# A nanobody interface with an exosome subunit from Pyrobaculum

The target was an exosome subunit from the archaeon Pyrobaculum, or possibly one domain of that protein. Its site comprised strand residues Y84, L85, R86 and R107, helical F68, and loop residues spanning E71 to E78 and A99 to D103.

Target sequence: MRCRYVEISVIIHATESLERVLEALRNFFGPLPIVVEVYEGHHGNPIYLATSYVEDCDGLLDKLCAAFSREVPASRGEGEGLYYLRLDKQALARGQVRAVDHDDVVRLKIRTKGDLCTG

The binder was a 116-residue nanobody, numbered sequentially along the chain rather than by an antibody scheme.

Starting sequence: QVQLVESGGGLVQPRGSLRLSCAASGFTSRIFWMSWYRQAPGKEREMVSTIGSSGSDINYSDSVKGRFTISRDNAKNTVYLHMNSLKPEDTAVYYCNAVAIGENPWGQGTQVTVSS

Backbone model:
């Protein structure tokens, strides 16, 4: 087993449908136990933080590596096999994997044995 | 063509402060992450801090959390590492790294030495 776990997080704003975003996560990642926390934004509007934890994630790594032609634009974290990745939230809702340079993202923290993508 | 140029290293006393800079140039694709790593004598290169392209998604190693701050000036395409409460254990060559499409270049490094 190459993939130890993936932590998934996404910020969901008051202008978005919470249920639609959660459904998009489950459609892409499969069944997830999702924890939703509610925070107050600058203007008193609710901000939701949805988080989940996935084990047995080799298939997800294969999806990510294929989508980026084995050059996943992830940052390395502390220690061996820790990676940070930001995916386009809207593209993911359509079943597409795309890296972005803006903040409308699904965040992944990935722990592996060895390199993120192999041979 | 693509380059990362570090600056700001030097000799500093314990509990002192230092500011490192890394200027990125020559990139034609988007830079998704900029990061600082360090390598002390006899040790492997280790992550210090990383920051996402928008200036968000900041991560620190446990050894520097609360003492170091990473920041980014997108107009200058430059990342900074503000190092406070420096310890002898922070002595290392500090390297800048960027992650872009098809490119993951490193800078040449800048020496930070913390001596009592």
């Amino acid at each position: 087993m190459r993939c130890r776990y993936v932590e998934i997080s996404v910020i969901i704003h008051a202008t978005e449908s919470l249920e639609r975003v959660l459904e998009a996560l489950r459609n892409f990642f499969g069944p997830l136990p999702i924890v939703v926390e509610v925070y107050e934004g600058h203007h008193g509007n609710p901000i939701y933080l949805a988080t989940s934890y996935v084990e047995d994630c080799d298939g997800l790594l294969d999806k990510l590596c294929a989508a980026f032609s084995r050059e996943v634009p992830a940052s390395r974290g502390e220690g061996e096999g820790l990676y940070y990745l930001r995916l386009d939230k809207q593209a993911l809702a359509r079943g597409q994997v795309r890296a972005v340079d803006h903040d409308d993202v699904v965040r992944l923290k990935i722990r592996t044995k060895g390199d993120l993508c192999t041979g | 063509q693509v380059q990362l140029v570090e600056s700001g290293g030097g000799l500093v006393q314990p509990r002192g402060s230092l500011r490192l800079s890394c200027a990125a140039s020559g990139f034609t694709s988007r830079i998704f992450w900029m990061s600082w790593y360090r390598q002390a004598p006899g040790k492997e290169r280790e992550m210090v801090s990383t920051i996402g392209s928008s200036g968000s998604d900041i991560n620190y190693s446990d050894s520097v959390k609360g003492r170091f701050t990473i920041s980014r000036d997108n107009a200058k395409n430059t990342v900074y590492l503000h190092m406070n409460s420096l310890k002898p254990e922070d002595t290392a060559v500090y390297y800048c790294n960027a992650v872009a499409i098809g490119e993951n270049p490193w800078g040449q490094g800048t020496q930070v030495t913390v001596s009592s």

All structures were predicted, and each effect rests on a computed interface score that no experiment has confirmed. A script chose the changes, and each variant was compared with the parent sequence, meaning the best design found up to that point.

## CDR2 and the charged patch

The first variant combined D57->S in CDR2 with V99->I in CDR3. Binder D57 had formed salt bridges with target R86 and R107, close to the like-charged D103, while binder V99 rested on target P73. The pair was predicted to be strongly deleterious, and no reliable complex emerged. Serine is short and neutral, so loss of the salt bridges was a plausible cause, although the two changes were not separated.

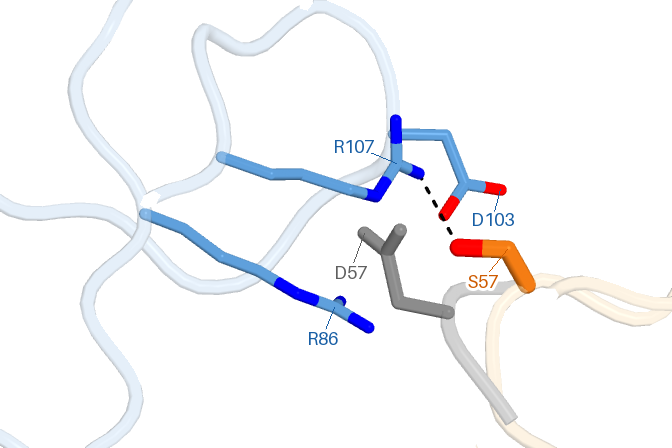
D57->S beside target R86, D103 and R107, with the old side chain in gray, the new one in orange and target residues in blue. Only one of the repeated predictions is pictured each time, with dashes for its possible hydrogen bonds; the description keeps to bonds found in a majority of the models.

Next came S53->K with N59->M, both in CDR2. Binder S53 had hydrogen-bonded to target R86 and the backbone of D101, against which it also packed; binder N59 lay on target Y84. This variant was far inferior by the score and could not be placed with confidence. A long, positive lysine may have fitted poorly beside the target's arginine, though the methionine could also have contributed.

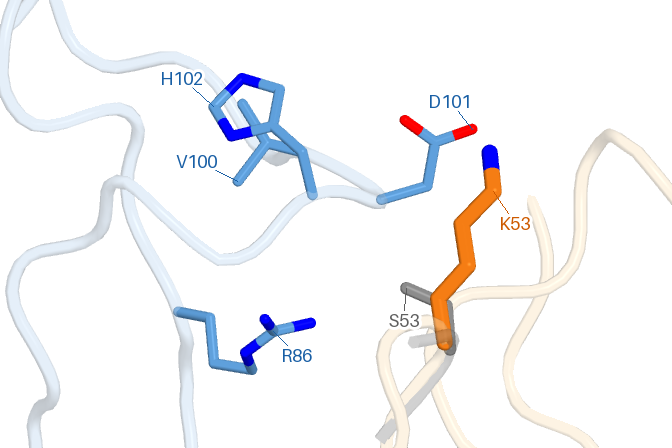
S53->K overlaid on the parent's pose, near target R86, D101 and H102.

S53->A then removed only the hydroxyl that had bonded to target R86 and the D101 backbone. The change was predicted to be beneficial and entered the parent sequence. Binder A53 still packed on target D101 but made neither hydrogen bond. The contacts did not explain the gain, though they suggested that a small side chain mattered more here than a polar one.

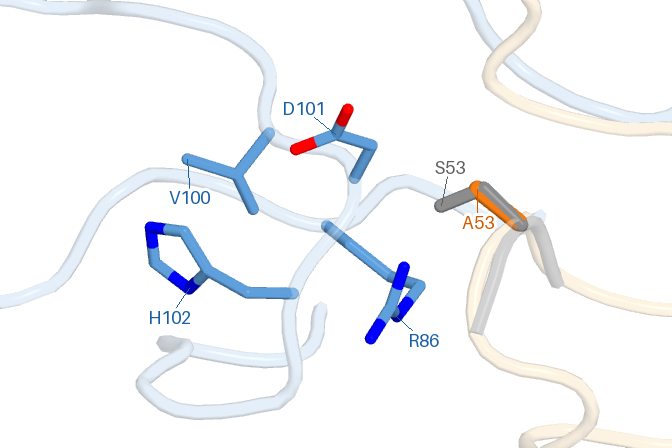
S53->A among target R86, V100, D101 and H102.

## The CDR1 face and neighbouring positions

W33->L in CDR1 was tested together with S54->I in CDR2. The binder's tryptophan had hydrogen-bonded to the backbone of target P73 and covered A74, S75, Y84, L85 and R86. Its S54 had bonded to target R86 and D103 and touched H102. The result was far inferior by the score, with no dependable binding geometry. Leucine lacks the indole's breadth and its NH donor, and isoleucine has no hydroxyl, so either loss might have been responsible.

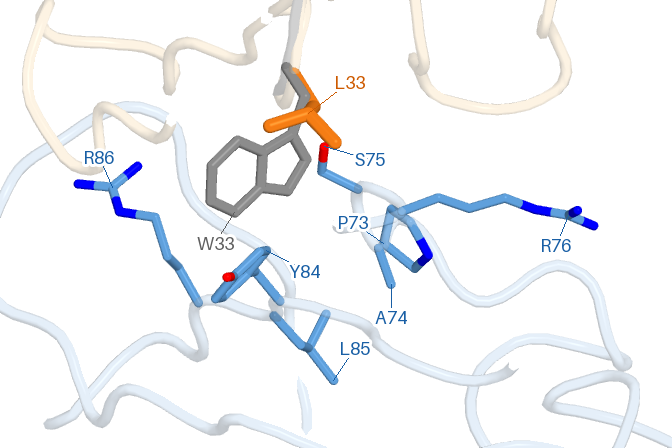
W33->L overlaid on the parent's pose, with target P73, S75, Y84 and R86.

Another variant paired D57->I with G102->A in CDR3. Binder D57 had bridged target R86 and R107, whereas binder G102 only grazed target E71. The predicted effect was severely deleterious, and the pose became uncertain. A hydrophobic side chain would have left the arginines without their counter-charge, and alanine may also have restricted a loop that relied on glycine's flexibility.

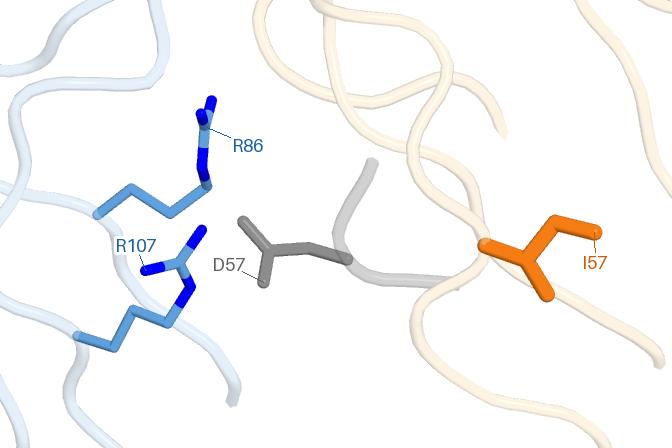
D57->I overlaid on the parent's pose, facing target R86 and R107.

R30->N and N59->R replaced a CDR1 arginine that had formed a salt bridge with target D101 and a CDR2 asparagine that had packed on target Y84. By the score, the variant fell far below the parent sequence, and it yielded no trustworthy complex. Asparagine could not supply the charge at position 30, and arginine may have been too bulky at position 59.

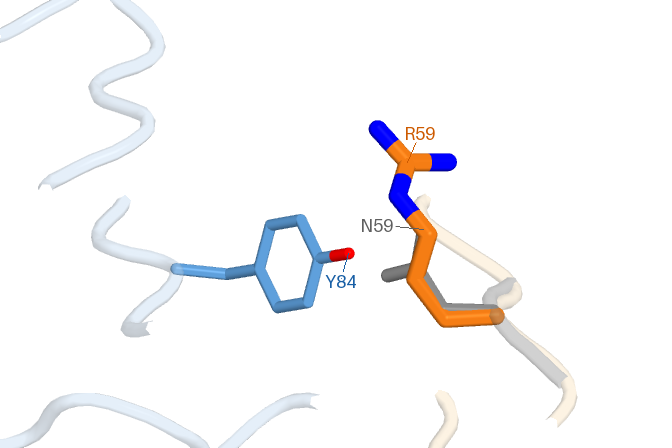
N59->R overlaid on the parent's pose, next to target Y84.

R30->L was combined with D57->N, altering the binder's partner for target D101 and its partner for target R86 and R107. These changes were predicted to be highly deleterious, leaving the binder without a well-defined position. Asparagine keeps roughly the shape of aspartate but not its charge, and leucine is also neutral. The loss of complementary charge at one or both positions was the likely reason.

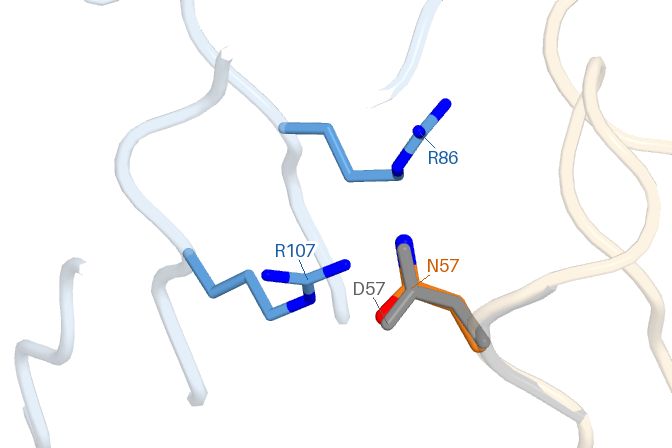
D57->N overlaid on the parent's pose, opposite target R86 and R107.

N59->K and G102->T changed the binder residues that had rested on target Y84 and brushed target E71, respectively. This combination proved far inferior by the score and gave no credible pose. Lysine may have been too long for the space by the tyrosine, or the β-branched threonine may have strained CDR3.

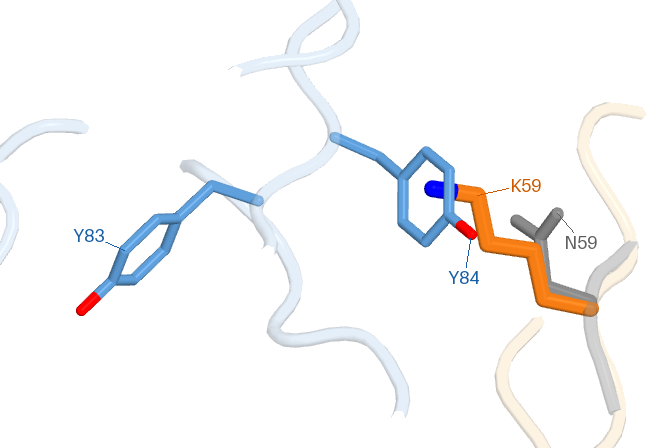
N59->K overlaid on the parent's pose, near target Y83 and Y84.

## The P73 patch and the polar contacts

F32->L in CDR1 was tried with V99->I in CDR3. Binder F32 had packed on target P73, A99 and V100, and binder V99 met the same proline. The variant was superior by the score, and both changes were carried forward. L32 kept the phenylalanine's partners and also reached target D101, while I99 stayed on P73. Elsewhere, binder W33 lost contact with target A74 and L85, and binder S54 with target H102. The aliphatic pair may have fitted this largely nonpolar patch better, but neither change could be credited alone. Because I99 was tolerated here, D57->S became the likelier cause of the first variant's decline.

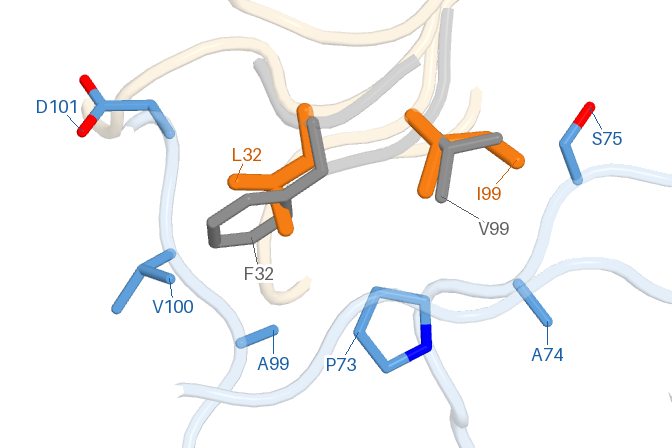
F32->L and V99->I around target P73, A99, V100 and D101.

The following variant carried S54->N and N59->D. In its parent sequence, binder S54 hydrogen-bonded to target D103, and binder N59 lay against target Y84. A large deleterious effect was predicted, and the complex was no longer modelled reliably. The longer asparagine may have been unable to reproduce the serine's bond, or the aspartate may have placed an unpaired charge against the aromatic ring.

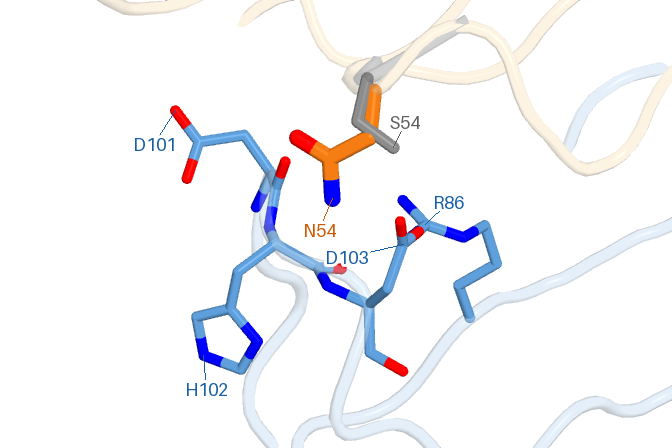
S54->N overlaid on the parent's pose, with target R86, H102 and D103.

S56->T and D57->N altered adjacent CDR2 residues, the first hydrogen-bonded to target D103 and the second paired with target R86 and R107. The score placed this variant far below the parent sequence, with no convincing pose. Since threonine retains a hydroxyl, removal of the aspartate's charge seemed the more probable cause.

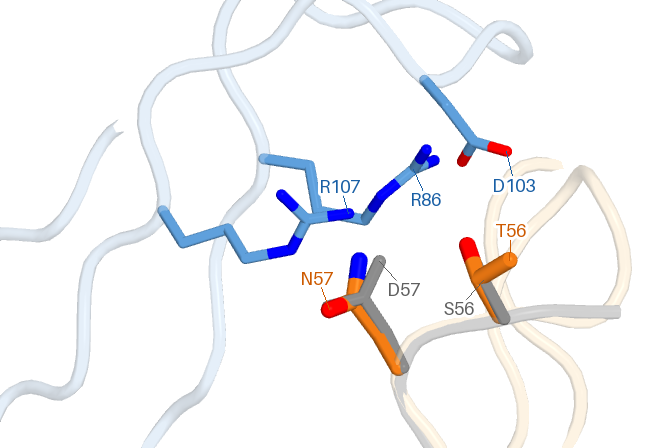
S56->T and D57->N overlaid on the parent's pose, beside target R86, D103 and R107.

S35->G in CDR1 accompanied D57->S. Binder S35 by then made only marginal contact with target S75, while binder D57 still bridged target R86 and R107. The variant was predicted to be strongly deleterious and had no reliable placement. Glycine might have loosened the binder's strand, but the lost carboxylate was the feature shared with the other changes at position 57.

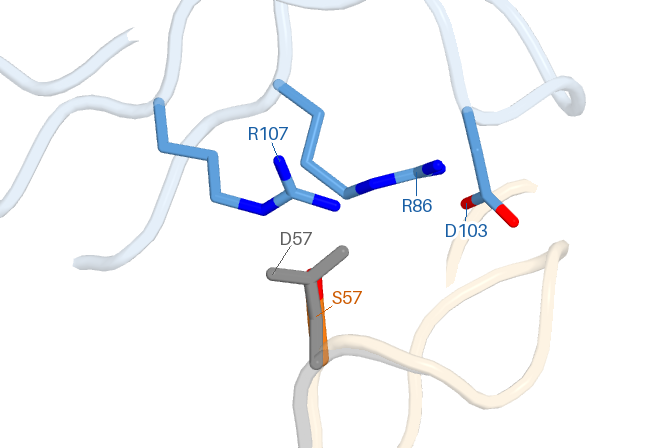
D57->S overlaid on the parent's pose, near target R86, D103 and R107.

T50->I and S56->L each exchanged a CDR2 hydroxyl for a hydrophobic side chain. Binder T50 had packed on and hydrogen-bonded to target S75, and binder S56 had bonded to target D103. The outcome was far inferior by the score, and the binding mode was uncertain. Neither new side chain could form a hydrogen bond, which probably left one or both polar partners unsatisfied.

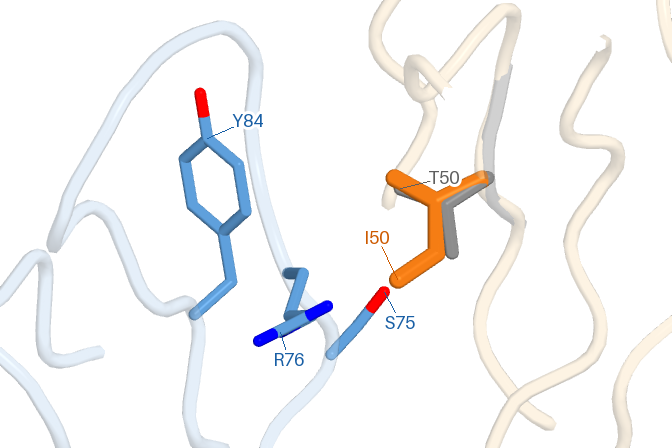
T50->I overlaid on the parent's pose, with target S75, R76 and Y84.

S56->N was then paired with I99->D, replacing the binder's hydroxyl at target D103 and its hydrophobic contact with target P73. Together they were predicted to be severely deleterious, and no dependable complex was obtained. A carboxylate is costly to bury against a proline ring, which offered one explanation; altered hydrogen-bond geometry at position 56 offered another.

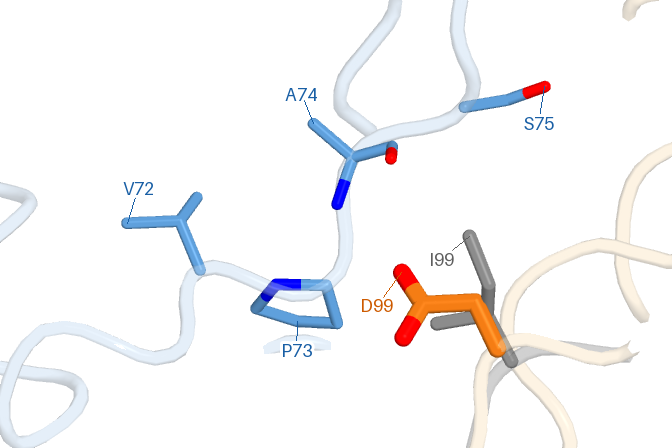
I99->D overlaid on the parent's pose, near target V72, P73 and A74.

## The loops around the rim of the site

R30->K in CDR1 was combined with I101->E in CDR3. Binder R30 had formed a salt bridge with target D101, and binder I101 had packed on target F68 and P73. The variant was predicted to be beneficial and became the parent sequence. K30 preserved the salt bridge, E101 only skimmed target F68, P73 and A99, and binder W33 regained its contact with target L85. Lysine appeared to supply the charge needed at position 30, and close packing at binder position 101 seemed dispensable. These contacts did not clearly explain the gain or show which change produced it.

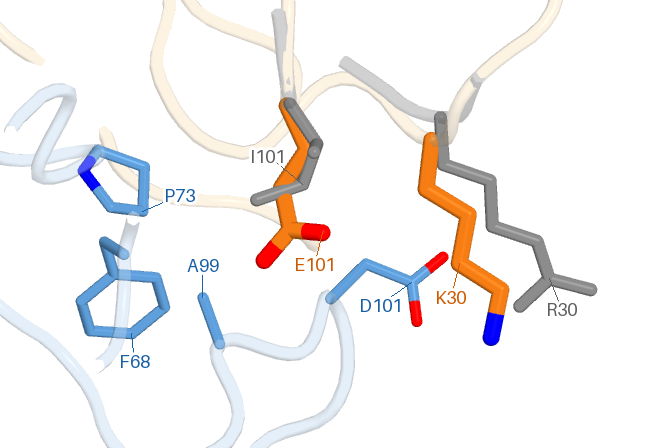
R30->K and I101->E with target F68, P73, A99 and D101.

L32->I exchanged the binder leucine lying on target P73, A99, V100 and D101 for its isomer. It was inferior by the score. I32 kept P73 and A99 but no longer reached V100 or D101. Isoleucine branches closer to the backbone than leucine or phenylalanine, which probably limited its reach across the patch.

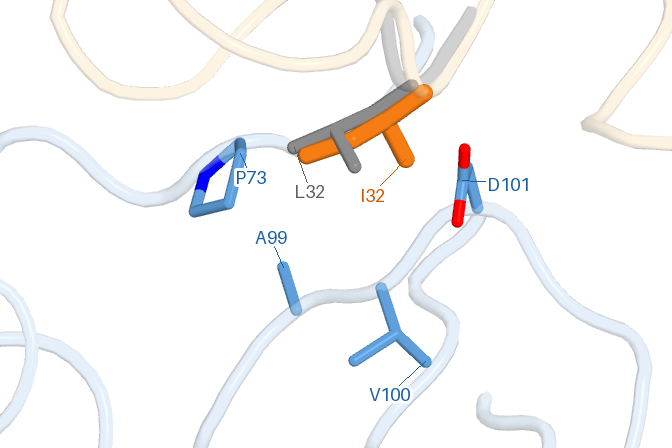
L32->I against target P73, A99, V100 and D101.

S56->T, now made alone, added a methyl group to the binder serine that hydrogen-bonded to target D103. The change was predicted to be neutral and was not retained. T56 made the same bond, suggesting that the hydroxyl mattered and the methyl was merely accommodated. This also pointed to D57->N as the damaging half of their earlier pairing, although the parent sequence had since changed.

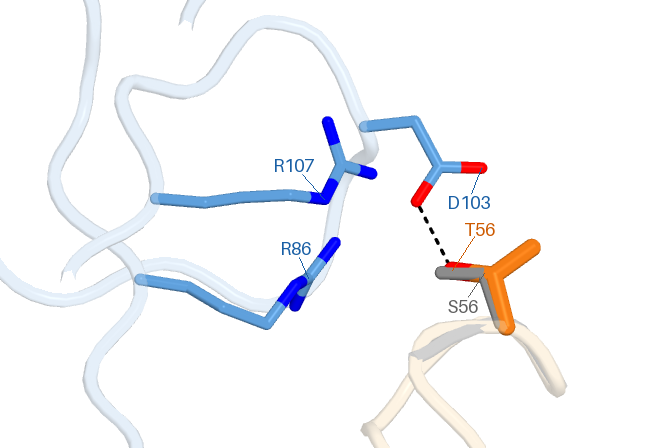
S56->T beside target R86, D103 and R107.

L32->F and W33->F put phenylalanine at adjacent CDR1 positions. Binder L32 had covered target P73, A99, V100 and D101, while binder W33 had bonded to the P73 backbone and packed on target S75, Y84, L85 and R86. The variant was far inferior by the score and lacked a reliable pose. F32 had been accommodated in the starting design, so suspicion fell mainly on position 33, where phenylalanine offered a smaller ring and no hydrogen-bond donor.

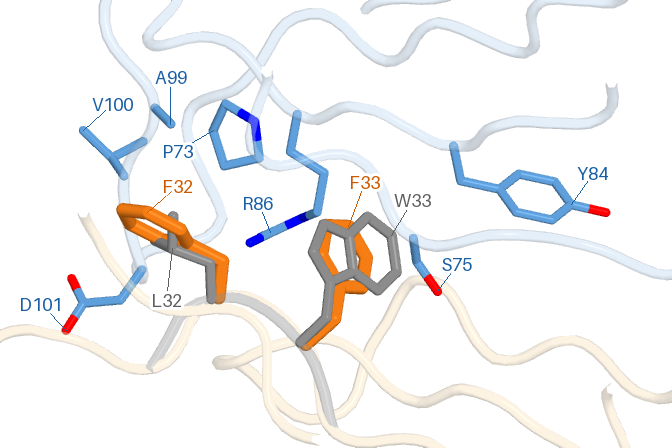
L32->F and W33->F overlaid on the parent's pose, with target P73, Y84, R86 and V100.

G102->E replaced the CDR3 glycine that had made only glancing contact with target E71. Even alone, it was predicted to be strongly deleterious, and the complex could not be modelled with confidence. Repulsion from E71 may have contributed. However, variants containing neutral alanine or threonine here had also fared poorly, albeit alongside other changes, so a need for glycine's small size or backbone freedom fitted the results more broadly.

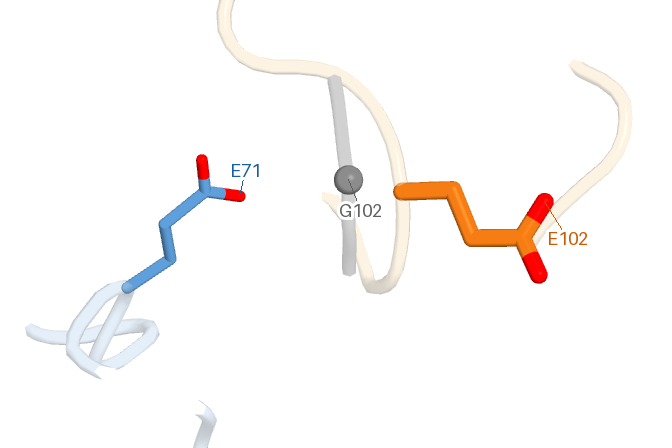
G102->E overlaid on the parent's pose, near target E71.

## The resulting interface and its requirements

The best design carried R30->K, F32->L, S53->A, V99->I and I101->E. It was far superior to the starting design by the score, and its interface was predicted with confidence.

Final sequence: QVQLVESGGGLVQPRGSLRLSCAASGFTSKILWMSWYRQAPGKEREMVSTIGASGSDINYSDSVKGRFTISRDNAKNTVYLHMNSLKPEDTAVYYCNAIAEGENPWGQGTQVTVSS

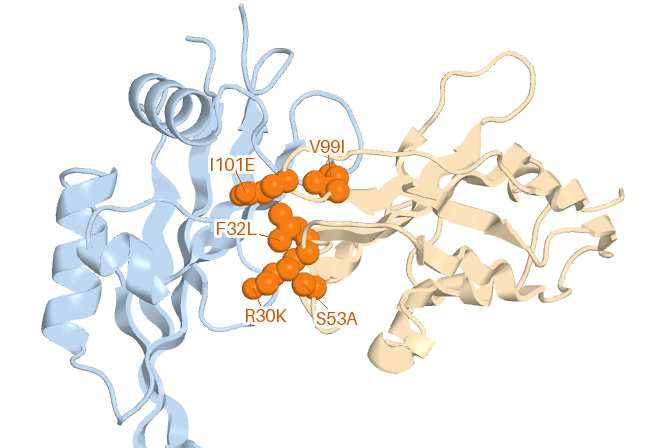
The whole final complex, with the target in pale blue, the binder in pale orange and side chains that differ from the start as orange spheres.

The predictions favored a binder that matched the target's charges, with aspartate at position 57 facing target R86 and R107, and a positive residue at position 30 facing target D101. They favored tryptophan at binder position 33, where it both covered the Y84 to R86 strand and bonded to the P73 backbone. Around target P73, they favored leucine over isoleucine at binder position 32, with a hydrophobic residue such as isoleucine at 99.

In CDR2, the preferred side chains were small: alanine at 53, threonine at 50 to bond with target S75, serine at 54 and either serine or threonine at 56 to bond with target D103, and asparagine at 59 against target Y84. Binder position 101 accepted glutamate, whereas 102 was best left as glycine. Framework residues M47, S61 and D62 met the target's G77 and E78 but were never varied.

The predictions therefore argued against neutralizing binder positions 30 or 57, shrinking W33, enlarging the small CDR2 residues beyond threonine, replacing N59, or introducing an acid at binder positions 99 or 102. Of these, only G102->E was tested alone, so the other cautions remained inferences from paired changes.